# Designing a Minibinder Against a YCII-Related Protein

The target is a YCII-related domain-containing protein from Actinomycetes.

Target sequence: MKYVLLLFGNLDDARCGEPATDDAEQGPGPEAFIAFDAELDKAGVLAGGFALEDPETGVSVACPPGGGEPVVTSGPLPESREFVGGTIVIDVADIDEALAWAARCPGVHGGRVEIRAIAEF

Starting binder sequence: SDRILRAFYRWLIFYRRGPIAREFAREIRRIRRENPGASPSELREKIAEALEKFAEKLRSMKGKKRSRARREEVASALVKILEELREQ

Structure prediction before any mutation:
């Protein structure tokens, strides 16, 4: 069964008092992400996913709640605290196996990983 | 080949929300946009050059001892990644 791991990053810049350059010091290093991807591949469960551009490049389109023409918004919505940082697709036996992999994902630190079964027809 | 770059870029976008790292992400995006005909190996080399500059920037920045040590760890990891990119 295929599951998507939705890697939600945090728009919150509550990194206390550090200069902007100190953001490189937060969370797991880049090796953790490369190693996790390699572990999925070695186990034969890696089935896809995307690396996404910075959420500043994103565009949202929605109609107002009361109706009317679609409204286009550039970048993250002001009320949003999370953003989709990327996706990983895995092909595993069941949700318990998907959960075991997701718990090992570096994205669980300083963010969250949401597991969604992919509907297949 | 692109698997290493995808995993690295997920890390970059996910964790690097400060101005320096976001500037670096914009540089990577610019490199890809300005070289639409580049082969995978040509693109990897340009990205490796950008990684080297980013690592040098991180190592050169002033700050607390703890902050400098953490920047050194990230810079060392970036150097390993750029070496892997160049070896493909």
């Amino acid at each position: 069964m295929k599951y998507v791991l939705l890697l939600f990053g945090n728009l919150d810049d509550a990194r206390c008092g550090e200069p902007a350059t100190d953001d490189a010091e937060q969370g797991p290093g880049p090796e953790a992400f490369i190693a996790f991807d390699a572990e999925l591949d070695k186990a034969g469960v890696l089935a896809g996913g995307f690396a996404l551009e910075d959420p500043e490049t994103g565009v949202s389109v929605a109609c107002p709640p009361g109706g009317g023409e679609p409204v286009v918004t550039s970048g993250p919505l002001p009320e949003s605290r999370e953003f989709v940082g990327g996706t990983i697709v895995i092909d595993v036996a069941d949700i318990d196996e998907a959960l075991a992999w997701a718990a090992r994902c570096p994205g669980v630190h300083g963010g969250r990983v949401e597991i969604r079964a992919i509907a297949e027809f | 080949s692109d698997r290493i770059l995808r995993a690295f870029y997920r890390w970059l976008i996910f964790y690097r929300r400060g101005p320096i790292a976001r500037e670096f992400a914009r540089e990577i995006r610019r490199i890809r946009r300005e070289n639409p005909g580049a082969s995978p190996s040509e693109l990897r080399e340009k990205i490796a050059e950008a990684l080297e500059k980013f690592a040098e920037k991180l190592r050169s920045m002033k700050g607390k001892k703890r902050s400098r040590a953490r920047r050194e760890e990230v810079a060392s990891a970036l150097v390993k990644i750029l070496e892997e990119l160049r070896e493909q």

All structures and binding effects described here are computed predictions, not experimental measurements.

## Helix 1 and the loop that follows it

The first variant is R17->P/S67->G. Binder loop residue R17 forms a salt bridge with target D54 and packs against R15, P55 and F83, while S67 in helix 4 grazes target E25. With these mutations, the binder is predicted to grip less well than the parent, the best design so far. The pose shifts, leaving the proline brushing target P19 and the glycine brushing T21 and D22. Losing the charge pair probably contributes.

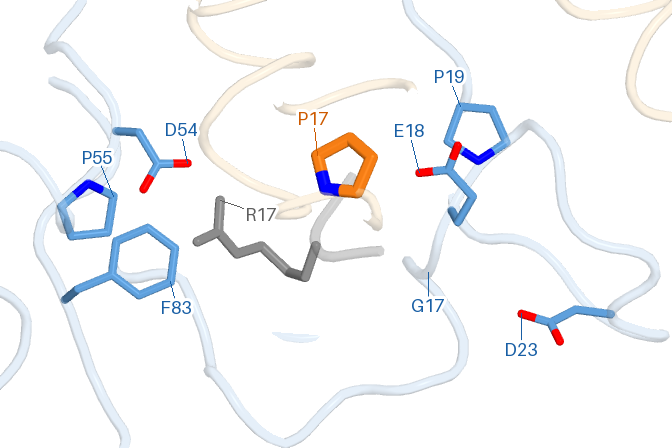
R17->P near target D54, P55 and F83, with the old side chain gray, the new one orange and target residues blue. Dashes in these pictures mark polar contacts in a single prediction; the text counts only contacts that most of the models share.

In F8->L/R68->E, binder F8 in helix 1 rests on target P30, and R68 in helix 4 has no stable partner. Predicted binding holds steady, so the parent stays. Leucine lightly touches target P30 and I34, the glutamate remains free, and binder L78 now packs on P30, perhaps compensating for the ring.

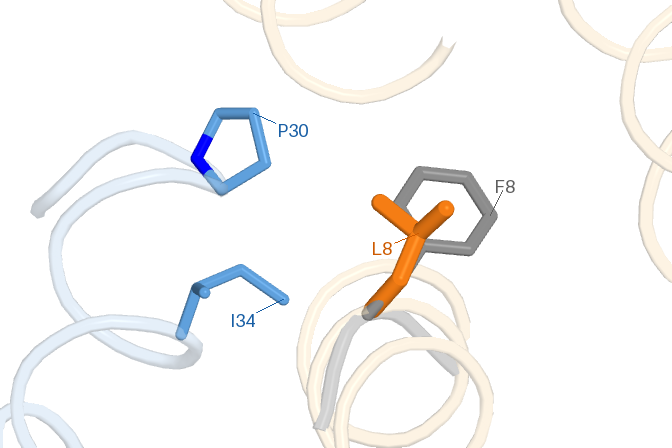
F8->L beside target P30 and I34.

R6->I/R29->D replaces binder R6, which lies against target A51, and R29 in helix 2, which lies against target E53 and T57. In the presence of these mutations, modelled binding appears unaffected. Isoleucine only skims target F50 and A51, while aspartate brings a like charge near E53, which loses its hydrogen bond to binder Y9. The contacts do not explain this tolerance.

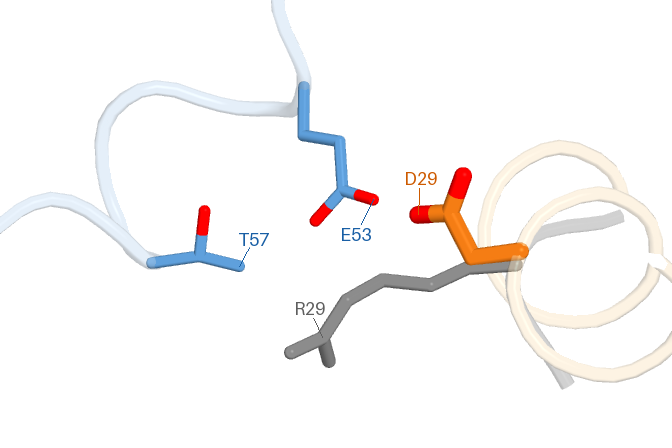
R29->D beside target E53 and T57.

## Contacts around the target's helices

In A7->L/R26->I, binder A7 in helix 1 sits against target I34 and D37, and R26 in helix 2 pairs with target E56. Predicted binding trails far behind the parent's. Leucine keeps alanine's partners, but the salt bridge disappears and binder R6, F8 and Y9 lose packing. The larger side chain may wedge helix 1 away, although the lost charge could also matter.

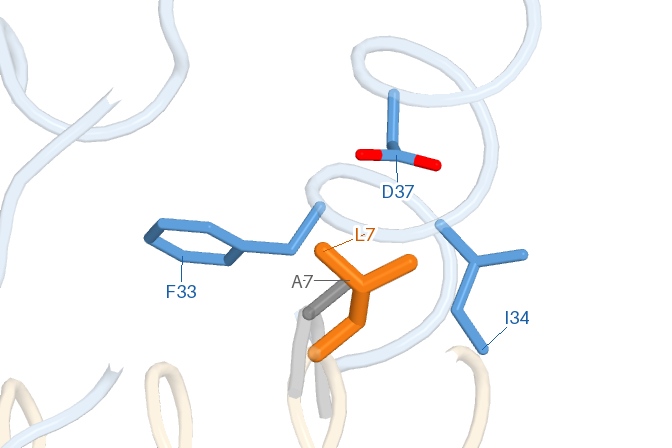
A7->L against target F33, I34 and D37.

F8->M/I20->Y changes the binder ring on target P30 and a helix 2 residue with no lasting contact. This variant is predicted to be about as good a binder as the parent. Tyrosine finds no partner, methionine grazes target P30 and I34, and binder L78 again meets P30. Position 8 seems to accept several nonpolar shapes.

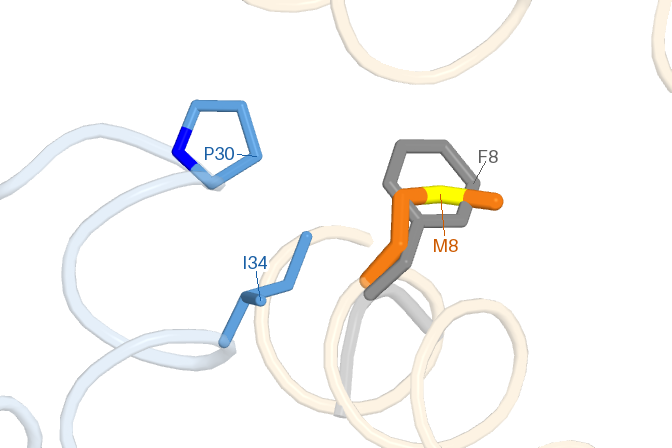
F8->M beside target P30 and I34.

I13->T/R17->D alters binder I13, which packs on target E53 and D54 from helix 1, and R17, the partner of D54. The modelled effect is a large impairment. Threonine hydrogen-bonds to the backbone of target L52, aspartate only brushes G17, and binder Y9 loses its bond to E53. Trading nonpolar packing and a positive charge for a hydroxyl and an acid probably suits this acidic patch poorly.

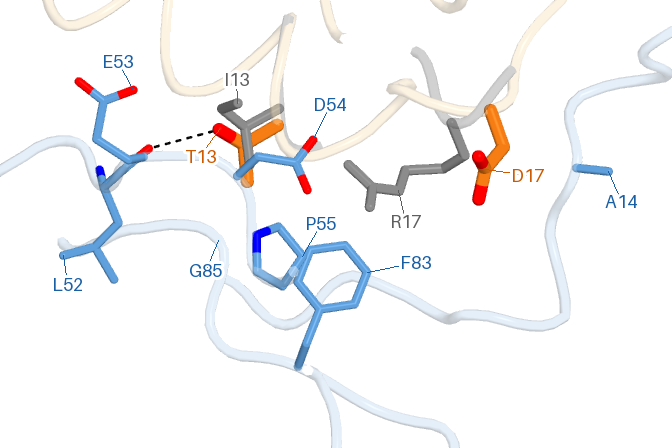
I13->T/R17->D near target L52, E53, D54, P55 and F83.

A7->R/R68->K replaces the binder alanine facing target I34 and D37, along with the unengaged R68. The binder is predicted to grip far less well, and no reliable bound structure emerges. Since position 68 has already tolerated a charge reversal, crowding by arginine at position 7 is the likelier cause.

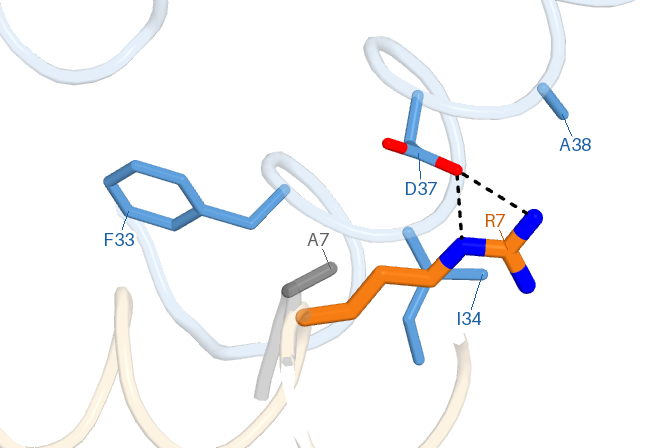
A7->R with target F33, I34, D37 and A38.

In R16->Y/R32->K, binder loop residue R16 touches target Q26, and R32 in helix 2 forms a salt bridge with target E53. Predicted binding deteriorates. The pose moves, tyrosine settles on target E18, and lysine makes no steady contact. Binder R29 takes over the bridge to E53, but the rearranged contacts apparently fall short of the originals.

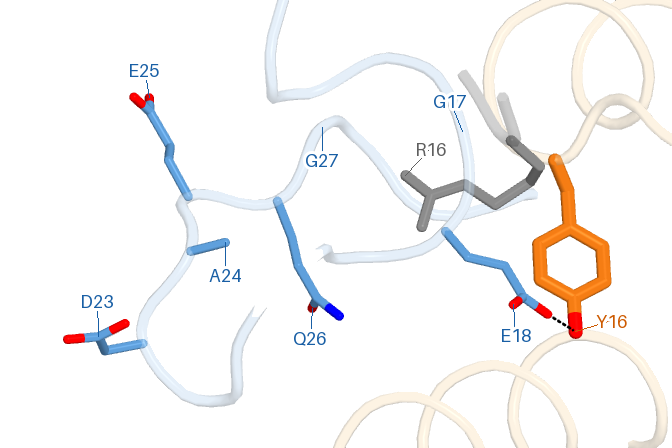
R16->Y near target E18, E25 and Q26.

## The aromatic face of helix 1

W11->V/L78->I changes binder W11, which hydrogen-bonds to the backbone of target P28 and covers G29, P30 and F33, and L78 in helix 4, which grazes P30. Modelled binding appears greatly diminished, with no dependable pose. Valine has neither tryptophan's broad ring nor its hydrogen-bond donor, making it the stronger suspect.

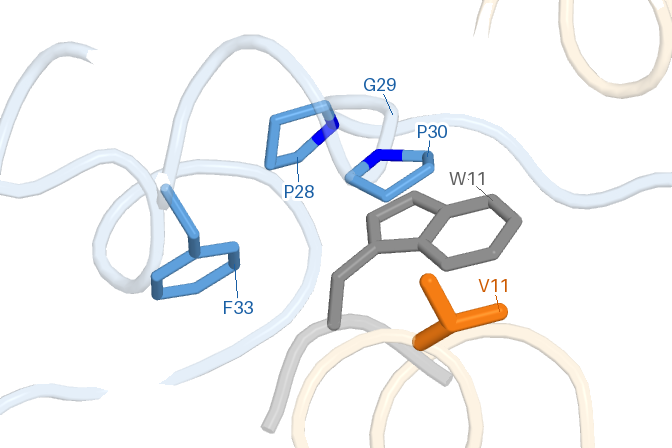
W11->V with target P28, G29, P30 and F33.

In F14->L/I28->L, binder F14 lies against target strand residues L7, F8 and G9, as well as G107 and G111. I28 in helix 2 has no steady contact. Predicted binding surpasses the parent's, and this variant becomes the new parent. L14 keeps target L7 and F8 and adds F33 and G85, while binder I4 gains target I34 and binder Y9 gains L52. The smaller side chain may seat helix 1 better, though L28, still away from the target, could help indirectly.

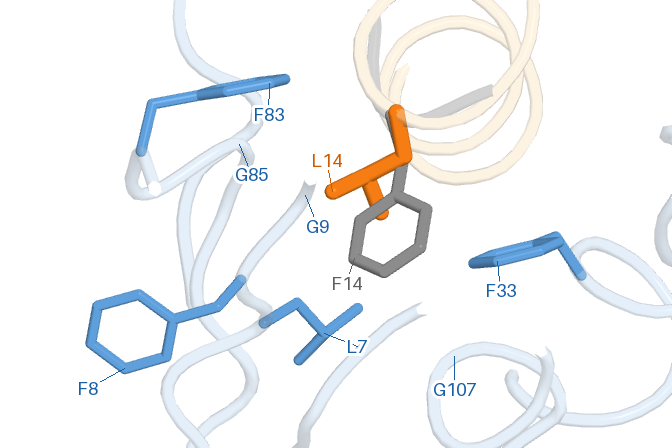
F14->L among target L7, F8, F33 and G85.

Y9->V/Y15->S removes two binder tyrosines. Y9 packs on target A51, L52 and E53 and hydrogen-bonds to E53. Y15 covers target G27, P28, F33 and H109 and bonds to the backbone of P106, G107 and H109. The variant is predicted to be a much worse binder than the parent. Valine retains only A51, serine has no steady partner, and the pose shifts, breaking binder R17's bridge to target D54. This pair alone cannot show which tyrosine matters.

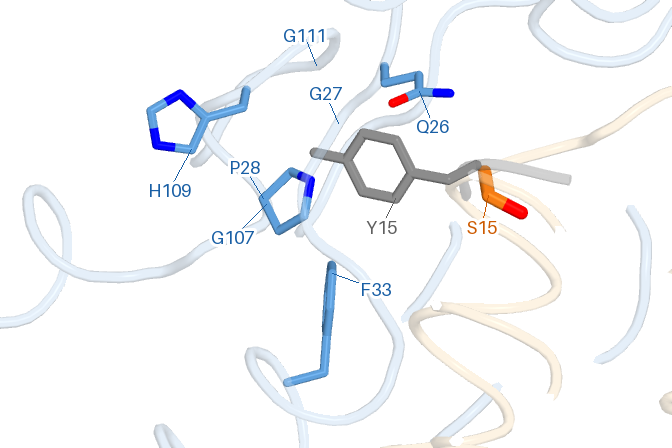
Y15->S near target G27, P28, F33 and H109.

In A7->D/R71->G, binder A7 nestles against target F33, I34 and D37, and R71 in helix 4 pairs with target D23. The prediction is an impairment. Aspartate occupies the same site but puts its charge beside D37, and glycine gives up the salt bridge. Both repulsion and lost attraction plausibly contribute.

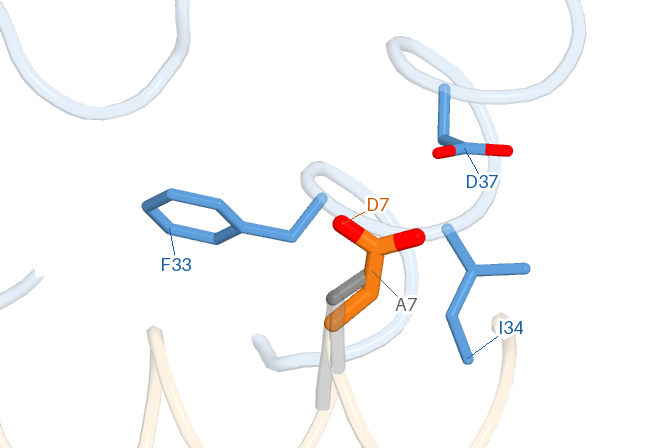
A7->D against target F33, I34 and D37.

F8->Y/I13->V alters the binder residues resting on target P30 and on E53 and D54, respectively. The binder is expected to grip less well. Tyrosine just touches target P30 and I34, valine keeps isoleucine's partners, and binder Y9 loses target L52. The shorter valine may fill its site less well, or the added hydroxyl may suit a nonpolar patch poorly.

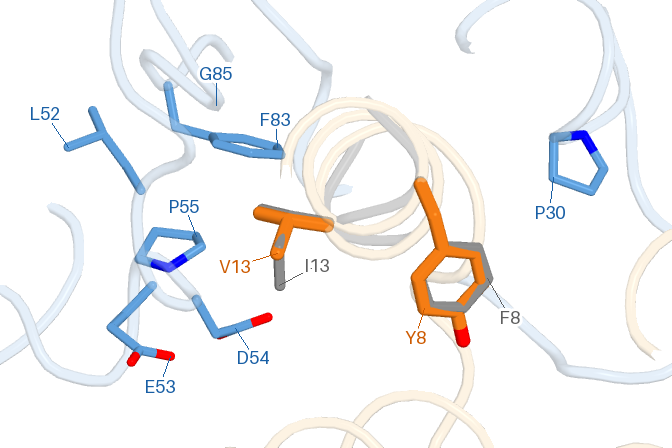
F8->Y/I13->V with target P30, E53, D54 and F83.

Y15->S/F54->Y combines removal of the binder ring on target P28, F33 and H109 with a change in helix 3, where F54 has no target partner. Predicted binding improves, and both mutations are carried forward. Serine merely brushes target E25 and F33, Y54 makes no steady contact, and binder R17 gains packing on target P55. These contacts do not explain the gain. Y15 is evidently dispensable here, which points to Y9->V as the main problem in the earlier pairing.

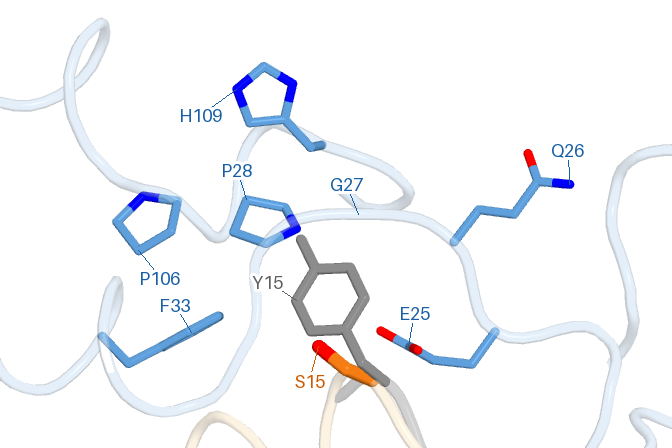
Y15->S near target E25, P28, F33 and H109.

## Where helices 1 and 2 meet the target

In I13->V/A25->L, binder I13 packs on target E53, D54 and F83, while A25 in helix 2 has no stable contact. Modelled binding appears sharply diminished. Valine loses F83, leucine presses on D54, and binder R17 loses D54, P55 and F83, with binder R16 taking over the salt bridge. Leucine may crowd R17 out, though valine's shorter reach could share the blame.

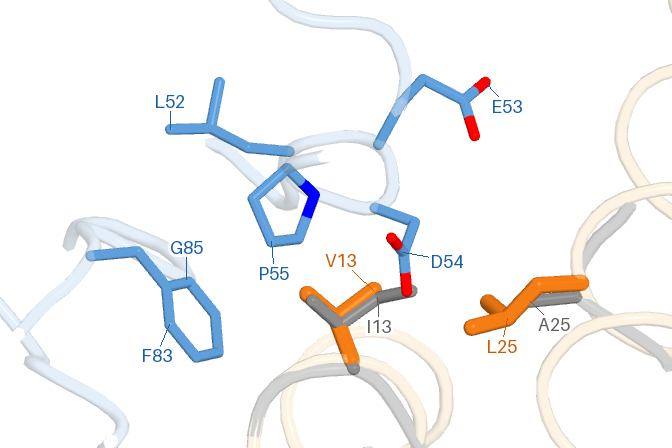
I13->V/A25->L near target E53, D54, P55 and F83.

A7->G/R32->A trims binder A7, on target F33, I34 and D37, and R32, paired with target E53. Predicted binding falls far behind the parent's. Glycine only grazes F33 and I34, the salt bridge is gone, and binder F8 and L14 each lose a packing partner. Glycine probably leaves a gap and loosens the helix, compounding the lost charge pair.

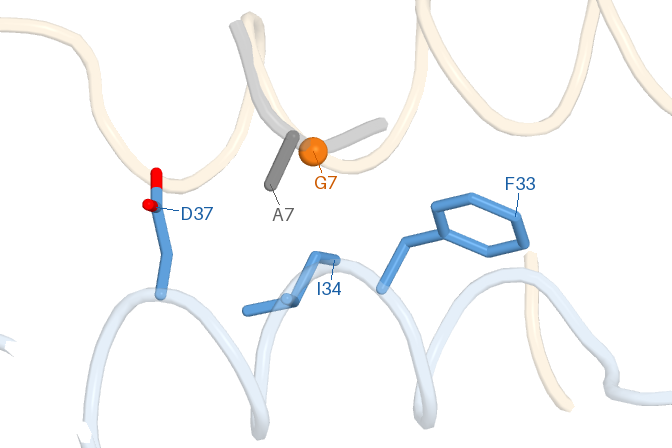
A7->G beside target F33, I34 and D37.

## What the target wants

The best design carries F14->L/Y15->S/I28->L/F54->Y. It is predicted to bind far better than the starting design, with a confidently modelled interface.

Final binder sequence: SDRILRAFYRWLILSRRGPIAREFARELRRIRRENPGASPSELREKIAEALEKYAEKLRSMKGKKRSRARREEVASALVKILEELREQ

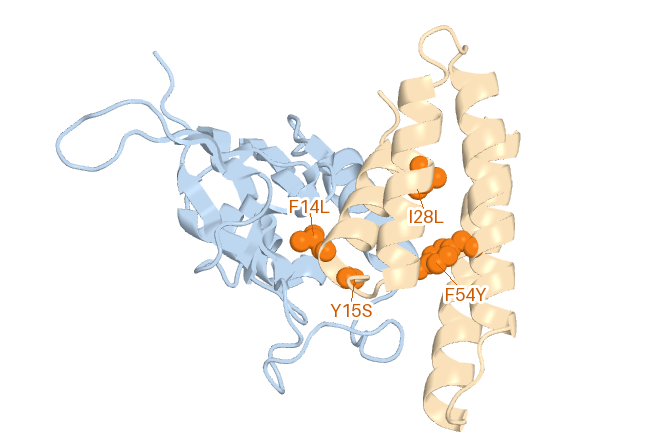
The final complex, with the target pale blue, the binder pale orange and the mutated side chains as orange spheres.

The predictions favor a closely fitted helix 1, although paired mutations leave individual contributions uncertain. Binder position 7 suits alanine against target F33, I34 and D37, since every variant with a larger, charged or smaller residue there fares worse. W11 supplies a broad ring and a backbone hydrogen bond at target P28 to F33. Y9 reaches target E53, I13 fills the space by E53, D54 and F83, and leucine suits position 14 against target L7 and F8. Position 8 accepts several nonpolar side chains, and position 15 needs no ring.

Around this core, the models favor positive charge facing the target's acids: binder R17 with D54, R26 with E56, R32 with E53 and R71 with D23. Binder R10, never mutated, also pairs with target D37. The predictions argue against removing these salt bridges, shortening Y9, W11 or I13, placing acids at binder positions 7 or 17, and adding bulk beside target D54.